A phenylalanine in a loop, with a tyrosine and a proline on either side of it, marks this site on a non-canonical purine NTP pyrophosphatase (RdgB/HAM1 family) from unclassified Candidatus Micrarchaeota. All structures and changes in binding described here are computed, not measured.

Target sequence: MNLLFATTNKGKLEEARSVLSPAKICSVSIELFEPREEGQLAVAEAKAGQALKAVGKPVFVEDSCFYLDAYPGFPGEYSKLVVRKIGVRGVLKLLEGRQRGARFVTILAFAAPRKRLKIFKGECRGRVLERIAGKPREGMHYDSIFAPTGAKKSFARMNKAEKSAYSHRGKALRAFAKWLVKQNDA

Starting minibinder, 63 residues: RRRRRDDDDDDDEARRRRVRRQIAILERFRRDQAGDPSSPLYQSIASLVAEFRRIFRRNFGVP

The predicted pose of the binder on its target:
């Protein structure tokens, strides 16, 4: 089975290939507008519509956000902007003296011609650590300060398989994989 | 069923609230963590607030 994934993030592509094996995942490099002010679901839906329009074939996209319990809705859709501007050190500073619960959420959207959009969600709860732990993989900016519930180390210190077993993206991809099998068996 | 015009107004307000929430959190943090305005962290937070204000102006036309 061949699947198109509209992403320029190599880490996301690598995780998708691992979880969706033996399906072959081909990346599509296109710029997708993200209407962040409309919320995470709206962003994923907009990305899926744009990707389908550009390639004219079945294609999936994903959008991932980081949320701090101490600041409801923050950084959310602006997770990349926030960490690029203030760093993980700035995020740690925001949490001094405050609760440290956090979660990642992935919304994966699958679009196909003449088909209703299909949505898969994955969530990974955990905590923000008090200090930087490990070196995050490229594009995974928060991984060095986040430990999922049930784990003793940060995402940045996990190997790829270990991280994927906990991760929001891994969960969304596994739900997608299950759905794909059911569509093929029907 | 609610009129379409009422739904559009609610959607606009929700969009404004999402951007304003970012600003409010960061401005509160700047005030509560009042430090040297020349420090790198204070400057990077100020830069982020400025970016959110630009996003707000671009999308809604007012601060």
């Amino acid at each position: 089975m061949n699947l198109l994934f509209a992403t320029t993030n190599k880490g996301k592509l690598e995780e998708a290939r691992s979880v969706l094996s033996p399906a072959k995942i081909c990346s599509v490099s296109i710029e997708l507008f993200e209407p962040r002010e409309e919320g995470q679901l709206a962003v994923a839906e907009a990305k899926a519509g744009q990707a389908l329009k550009a390639v004219g074939k079945p294609v999936f996209v994903e959008d991932s956000c980081f949320y701090l319990d101490a600041y409801p809705g923050f950084p959310g859709e602006y997770s990349k902007l926030v960490v690029r501007k203030i760093g993980v050190r700035g995020v740690l500073k925001l949490l001094e003296g405050r609760q440290r619960g956090a979660r990642f959420v992935t919304i994966l959207a699958f679009a196909a011609p003449r088909k209703r959009l299909k949505i898969f969600k994955g969530e990974c709860r955990g905590r923000v650590l008090e200090r930087i732990a490990g070196k995050p993989r490229e594009g995974m900016h928060y991984d060095s300060i986040f430990a999922p519930t049930g784990a003793k180390k940060s995402f940045a210190r996990m190997n790829k398989a270990e991280k994927s077993a906990y991760s929001h993206r891994g969960k969304a991809l596994r739900a997608f994989a299950k759905w794909l099998v059911k569509q093929n068996d029907a | 069923r609610r009129r379409r015009r009422d739904d559009d107004d609610d959607d606009d307000e929700a969009r404004r609230r999402r951007v304003r929430r970012q600003i409010a959190i960061l401005e509160r943090f700047r005030r509560d963590q009042a430090g040297d305005p020349s420090s790198p962290l204070y400057q990077s937070i100020a830069s982020l607030v400025a970016e959110f204000r630009r996003i707000f102006r671009r999308n809604f036309g007012v601060p």

The binder's first helix runs from target Glu37 and Glu38, across Phe74 and Tyr71 in that loop, to Lys93 and Leu94. Its second helix covers target Tyr78 and the helical residues Leu81, Val82, Lys85 and Ile86. Each step modifies the best design so far, called the parent.

Gln33 to Ser with Phe52 to Asp, compared with the parent, is predicted to reduce affinity greatly. Binder Phe52 rests on target Tyr78, Leu81 and Val82, whereas Gln33 only grazes target Lys93. The variant cannot be placed reliably, but burying a carboxylate against hydrophobic side chains is the likelier problem.

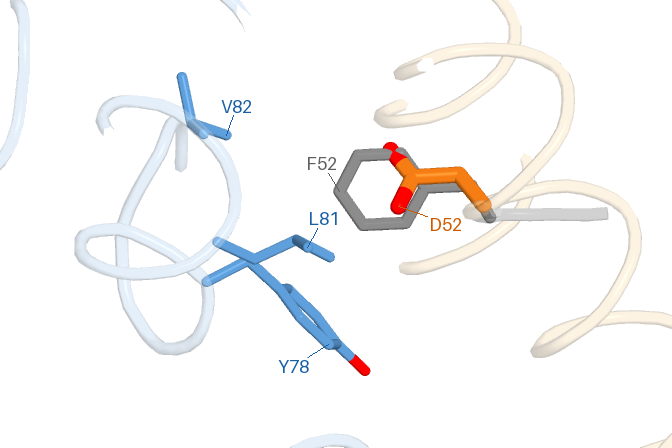
Phe52 to Asp, overlaid on the parent's pose near target Tyr78, Leu81 and Val82, with the old side chain gray, the new one orange and the target's residues blue. Dashes in these pictures mark polar contacts in a single prediction; the text follows the consensus of the predictions, so the two can differ.

When Leu48 to Phe and Phe60 to Tyr are introduced, predicted binding is much weakened. Binder Leu48 sits among target Leu81, Val82, Lys85 and Ile86, while Phe60 has no consistent contact. No dependable complex emerges, perhaps because a ring is too bulky for the leucine's space.

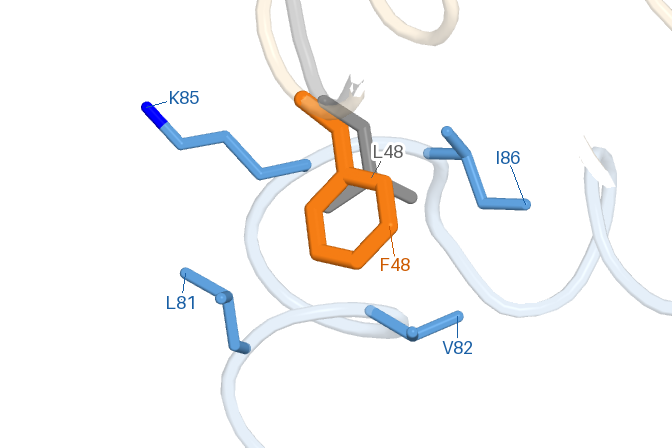
Leu48 to Phe among target Leu81, Val82, Lys85 and Ile86.

Relative to the parent, Arg21 to Tyr with Gln33 to Glu makes a better predicted binder. Arg21, on the first helix, hardly reaches target Pro72 and Gly73; the tyrosine lies against both and hydrogen-bonds to the Pro72 backbone. Binder Asn59 gains a hydrogen bond to target Glu37, and Glu33 remains marginal. Aromatic rings pack well on proline, which may explain the gain. Both replacements are kept.

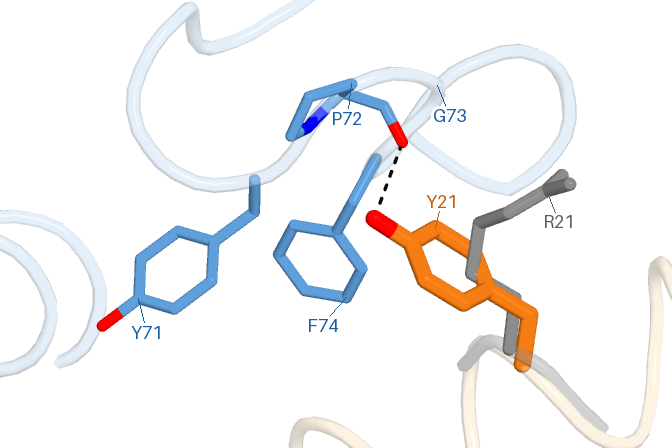
Arg21 to Tyr beside target Tyr71, Pro72, Gly73 and Phe74.

Were the parent to take on Arg5 to Asp and Tyr21 to Arg, the expected result would be a loss of binding. The restored arginine touches target Gly73 but gives up Pro72. Binder Asn59 loses its hydrogen bond, although Gln22 gains one to the Gly73 backbone. Position 5, in a loop, has no lasting contact either way, which points to the lost tyrosine.

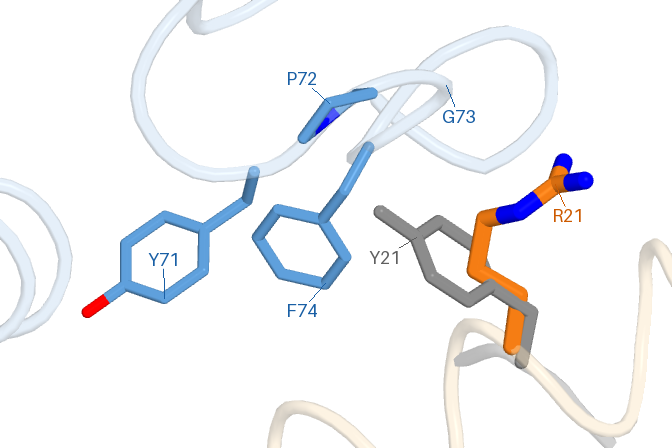
Tyr21 to Arg beside target Pro72 and Gly73.

In the variant with Arg15 to Val, Arg18 to Lys, Leu41 to Lys and Glu51 to Asp, the modelled interaction is severely weakened. The parent's two arginines lie at the acidic patch of target Glu37 and Glu38, Leu41 meets target Lys93, and Glu51 meets target Leu81. Setting lysine against lysine may hurt, but without a reliable pose the cause stays open.

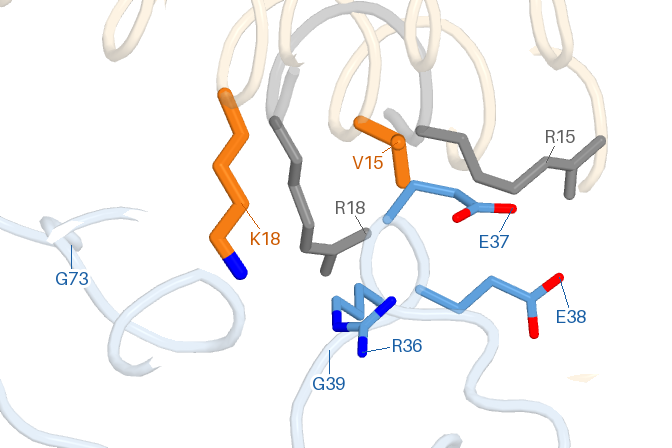
Arg18 to Lys and Arg15 to Val near target Glu37, Glu38 and Gly39.

Arg15 to Lys with Tyr21 to Val is predicted to roughly preserve affinity, and the parent stays. Val21 loses the hydrogen bond and most of the packing at target Pro72. Meanwhile binder Lys15 forms a salt bridge with target Glu38, and Gln22 bonds to the target's Gly73 backbone. These gains may offset the missing ring, or valine may simply suit this spot better than arginine does.

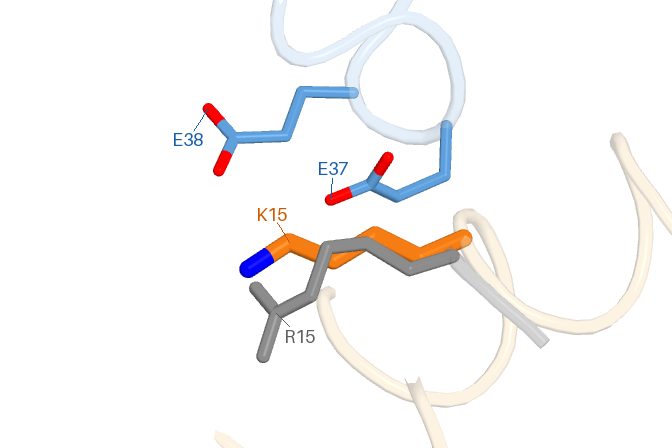
Arg15 to Lys beside target Glu37 and Glu38.

When Leu48 to Phe and Glu51 to Gln enter the parent, computed binding falls sharply. Both original residues touch target Leu81, and the variant has no trustworthy placement. Phe48 has now fared badly with different companions, strengthening the inference that it crowds the target helix.

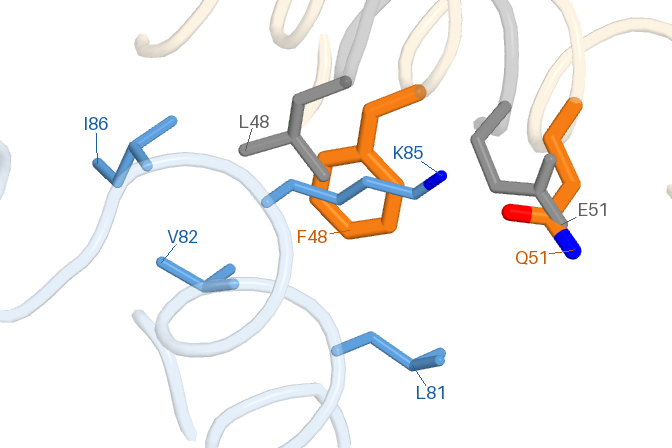
Leu48 to Phe and Glu51 to Gln against target Leu81, Val82, Lys85 and Ile86.

Relative to the parent, Gln22 to His with Ser44 to Gly gives a better binder in the prediction. His22 keeps the packing on target Phe74 and Tyr78 and adds a hydrogen bond to the Pro75 backbone; a polar ring plausibly suits aromatic neighbours with accessible backbone. Gly44 largely lets go of target Ile86. Binder Glu33 and Ile55 settle onto target Lys93 and Tyr78, respectively, while Leu48 leaves target Ile86, Phe52 leaves target Val82 and Asn59 loses its hydrogen bond. Both replacements carry forward.

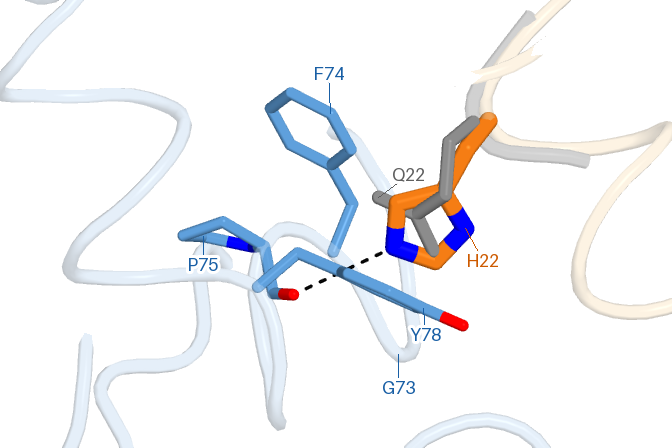
Gln22 to His among target Gly73, Phe74, Pro75 and Tyr78.

Adopting Arg15 to Ala, Phe29 to Met, Ser47 to Val and Leu48 to Lys would bring a large predicted loss of binding. The variant finds no convincing pose. Lys48 would put a charge against target Leu81 and Val82, close to Lys85, and Val47 lacks the hydroxyl that bonds to that lysine. The binder's ring on target Lys93 and Leu94 also goes, so several causes are plausible.

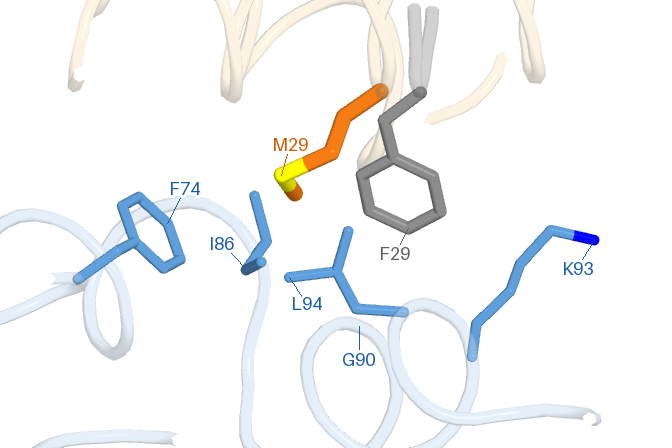
Phe29 to Met near target Gly90, Lys93 and Leu94.

In the His22 to Leu, Ser47 to Asp variant, the computed interaction is weakened. Leu22 still lies on target Phe74 and Tyr78 but cannot bond to Pro75, and Asp47 touches target Lys85 without the serine's hydrogen bond. Binder Arg18 also shifts its backbone partner from target Glu37 to Gly73. Packing alone seems a poor substitute for the lost bonds.

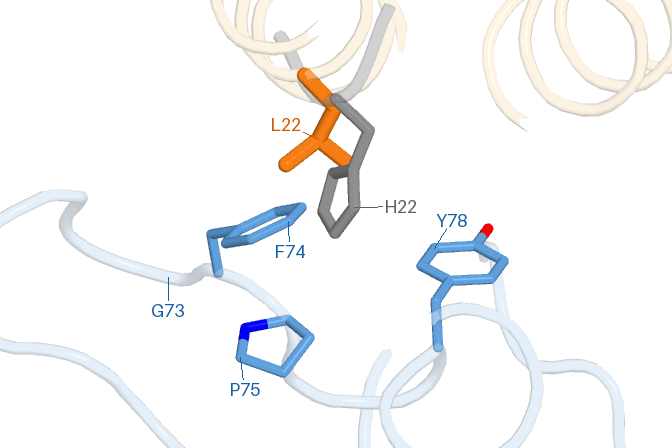
His22 to Leu among target Phe74, Pro75 and Tyr78.

Arg18 to Lys with Phe29 to Gly is predicted to reduce affinity steeply. Lys18 drops the hydrogen bond to the target's Glu37 backbone, and binder Tyr21 loses its bond to target Pro72. Glycine leaves target Lys93 and Leu94 without their covering ring and may also loosen the first helix. New contacts, including a salt bridge from binder Glu33 to Lys93, do not make up the difference.

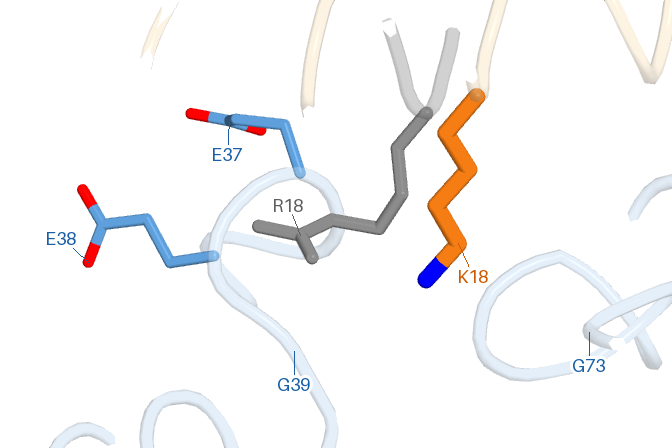
Arg18 to Lys near target Glu37, Glu38 and Gly73.

When Arg28 to Met and Ile55 to Val are introduced, predicted binding is weakened. Met28 removes a positive charge near target Arg98 and lies on Tyr71, which looks helpful. The shorter Val55, however, scarcely reaches target Tyr78, and that loss may outweigh the relief.

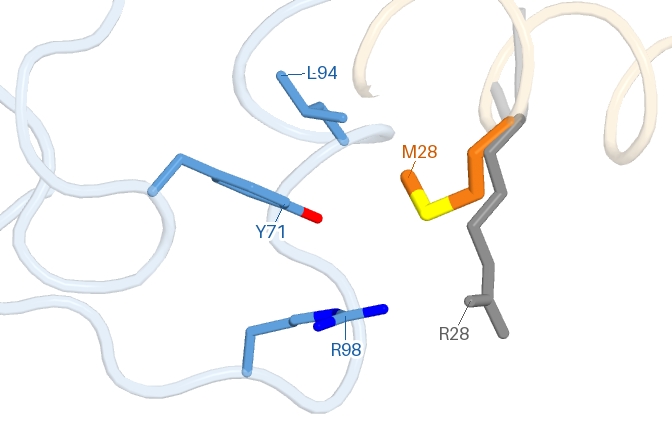
Arg28 to Met near target Tyr71, Leu94 and Arg98.

Relative to the parent, Arg1 to His, Arg15 to Asp, Val19 to Leu and Gly44 to Ala make a poorer predicted binder. Leu19 gains packing on target Tyr78 and Ala44 on target Ile86, while His1 stays clear. Against that, binder Asp15, Glu33 and Ile55 lack the parent's contacts with target Glu38, Lys93 and Tyr78, respectively. These mixed changes do not clearly explain the result.

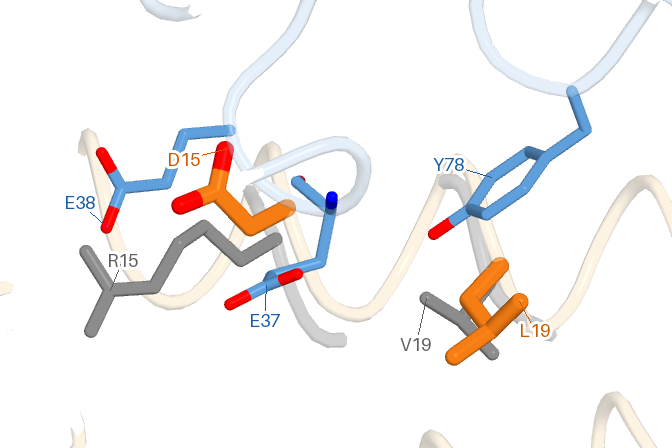
Arg15 to Asp and Val19 to Leu near target Glu37, Glu38 and Tyr78.

Were the parent to take on Arg28 to Glu, Phe29 to Glu, Glu33 to Gln and Phe52 to Leu, a large loss of binding would be expected. Glu28 pairs with target Arg98, and Leu52 retains target Tyr78 and Leu81. Yet binder positions 29 and 33 stop packing on target Lys93, and Ile55 leaves Tyr78. A carboxylate in place of a ring against target Leu94 is a likely cost.

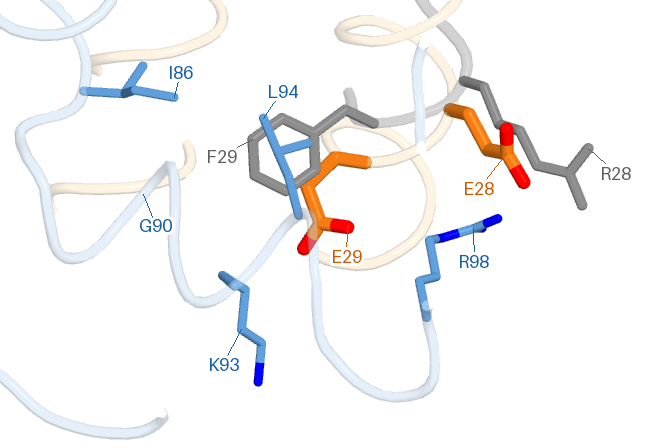
Phe29 to Glu and Arg28 to Glu near target Lys93, Leu94 and Arg98.

In the variant with Arg15 to Asp, Asp32 to Glu, Ala46 to Val and Phe52 to Tyr, the modelled interaction is strengthened. The longer Glu32 reaches target Arg98 to form a salt bridge, and Tyr52 keeps a ring on target Tyr78 and Leu81. Binder His22 now packs against target Pro75 and bonds to the Gly73 backbone instead. Val46 makes no consistent contact, and Asp15 sits near the like charge of target Glu38. The bridge may help, but no replacement is isolated, and all four are kept.

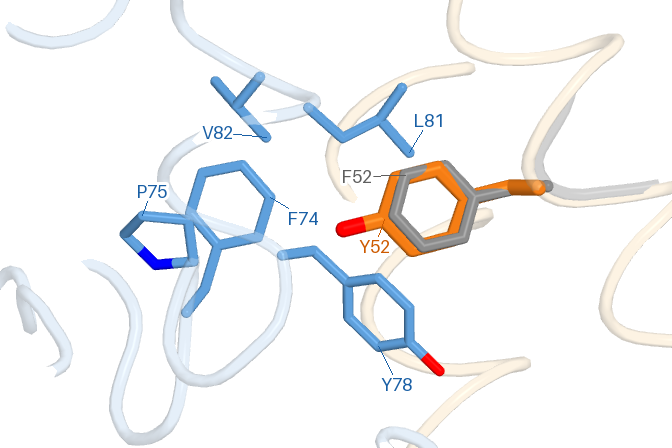
Phe52 to Tyr beside target Tyr78, Leu81 and Val82.

Ile25 to Val, Glu33 to Arg, Leu41 to Glu and Phe60 to Pro are together predicted to reduce affinity greatly. Val25 retains target Tyr71 and Phe74, but Glu41 gives up the leucine's packing on target Ile86 and Lys93. Arg33 bonds to the target's Glu96 backbone while approaching positive Arg98. Pro60 loses the phenylalanine's contact with target Glu37 and may fray the second helix.

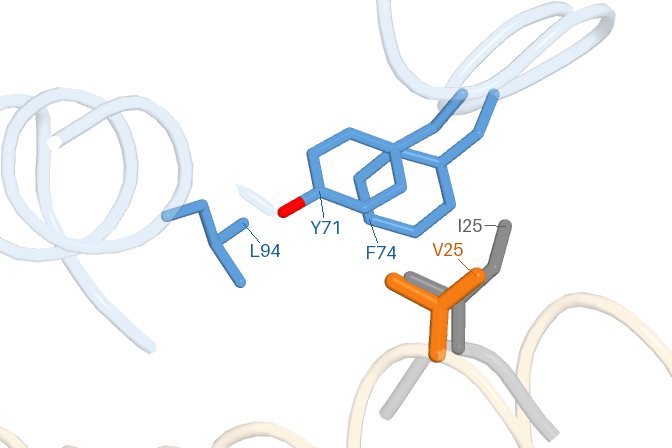
Ile25 to Val near target Tyr71, Phe74 and Leu94.

When Asp15 to Glu, Leu48 to Ile, Tyr52 to His and Ile55 to Ala are introduced, computed binding is much weakened. Glu15 and Ile48 keep their predecessors' partners, but His52 no longer reaches target Leu81 and Ala55 leaves target Tyr78. Thinning the second helix's hydrophobic face is a reasonable explanation.

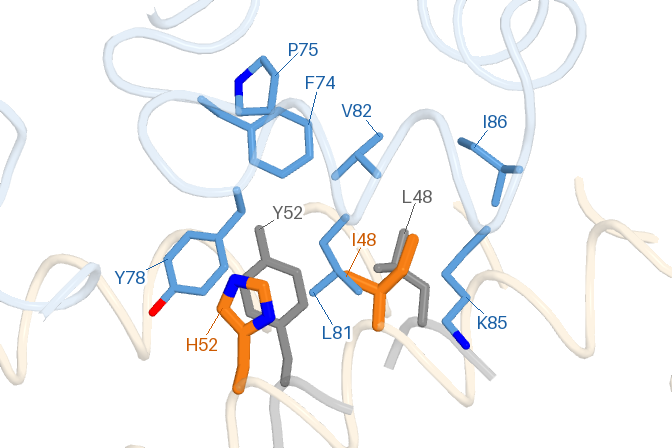
Leu48 to Ile and Tyr52 to His against target Tyr78, Leu81, Val82 and Lys85.

The best design overall carries Arg15 to Asp, Arg21 to Tyr, Gln22 to His, Asp32 to Glu, Gln33 to Glu, Ser44 to Gly, Ala46 to Val and Phe52 to Tyr. It is predicted to bind far better than the start, with a confidently modelled interface.

Final sequence: RRRRRDDDDDDDEADRRRVRYHIAILERFRREEAGDPSSPLYQGIVSLVAEYRRIFRRNFGVP

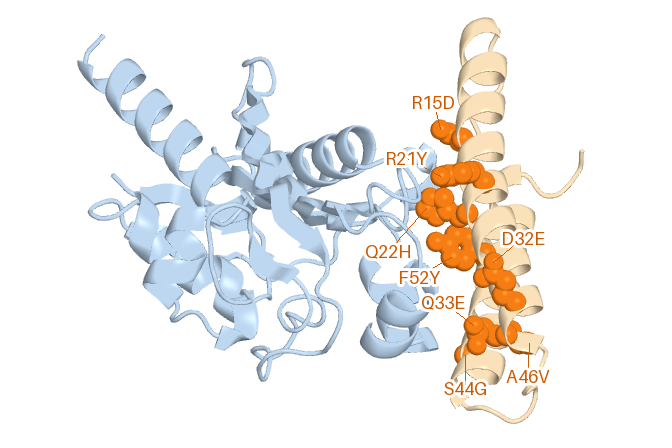
The final complex, with the target pale blue, the binder pale orange and side chains that differ from the start as orange spheres.

Against this target, the predictions favor hydrophobic packing edged with hydrogen bonds, though the preferences are inferred from grouped replacements. On the binder's first helix, they favor polar rings, Tyr21 and His22, that both pack on the target's Pro72 to Pro75 loop and bond to its backbone. Binder Ile25 and Leu26 cover target Phe74, Phe29 covers target Lys93 and Leu94, and Glu32 offers an acid long enough to reach target Arg98. Binder Arg18 holds the target's Glu37 backbone, while position 15 tolerates either charge.

On the second helix, they favor leucines at 41 and 48, Phe or Tyr at 52 and Ile at 55, spanning the target from Lys93 to Tyr78, with Ser47 bonding to target Lys85. The changes to avoid are a charge at binder positions 29, 41, 48 or 52, a bulky ring at 48, and smaller side chains at 29 or 55. A new salt bridge at the rim does not rescue predicted binding in variants that give up Phe29.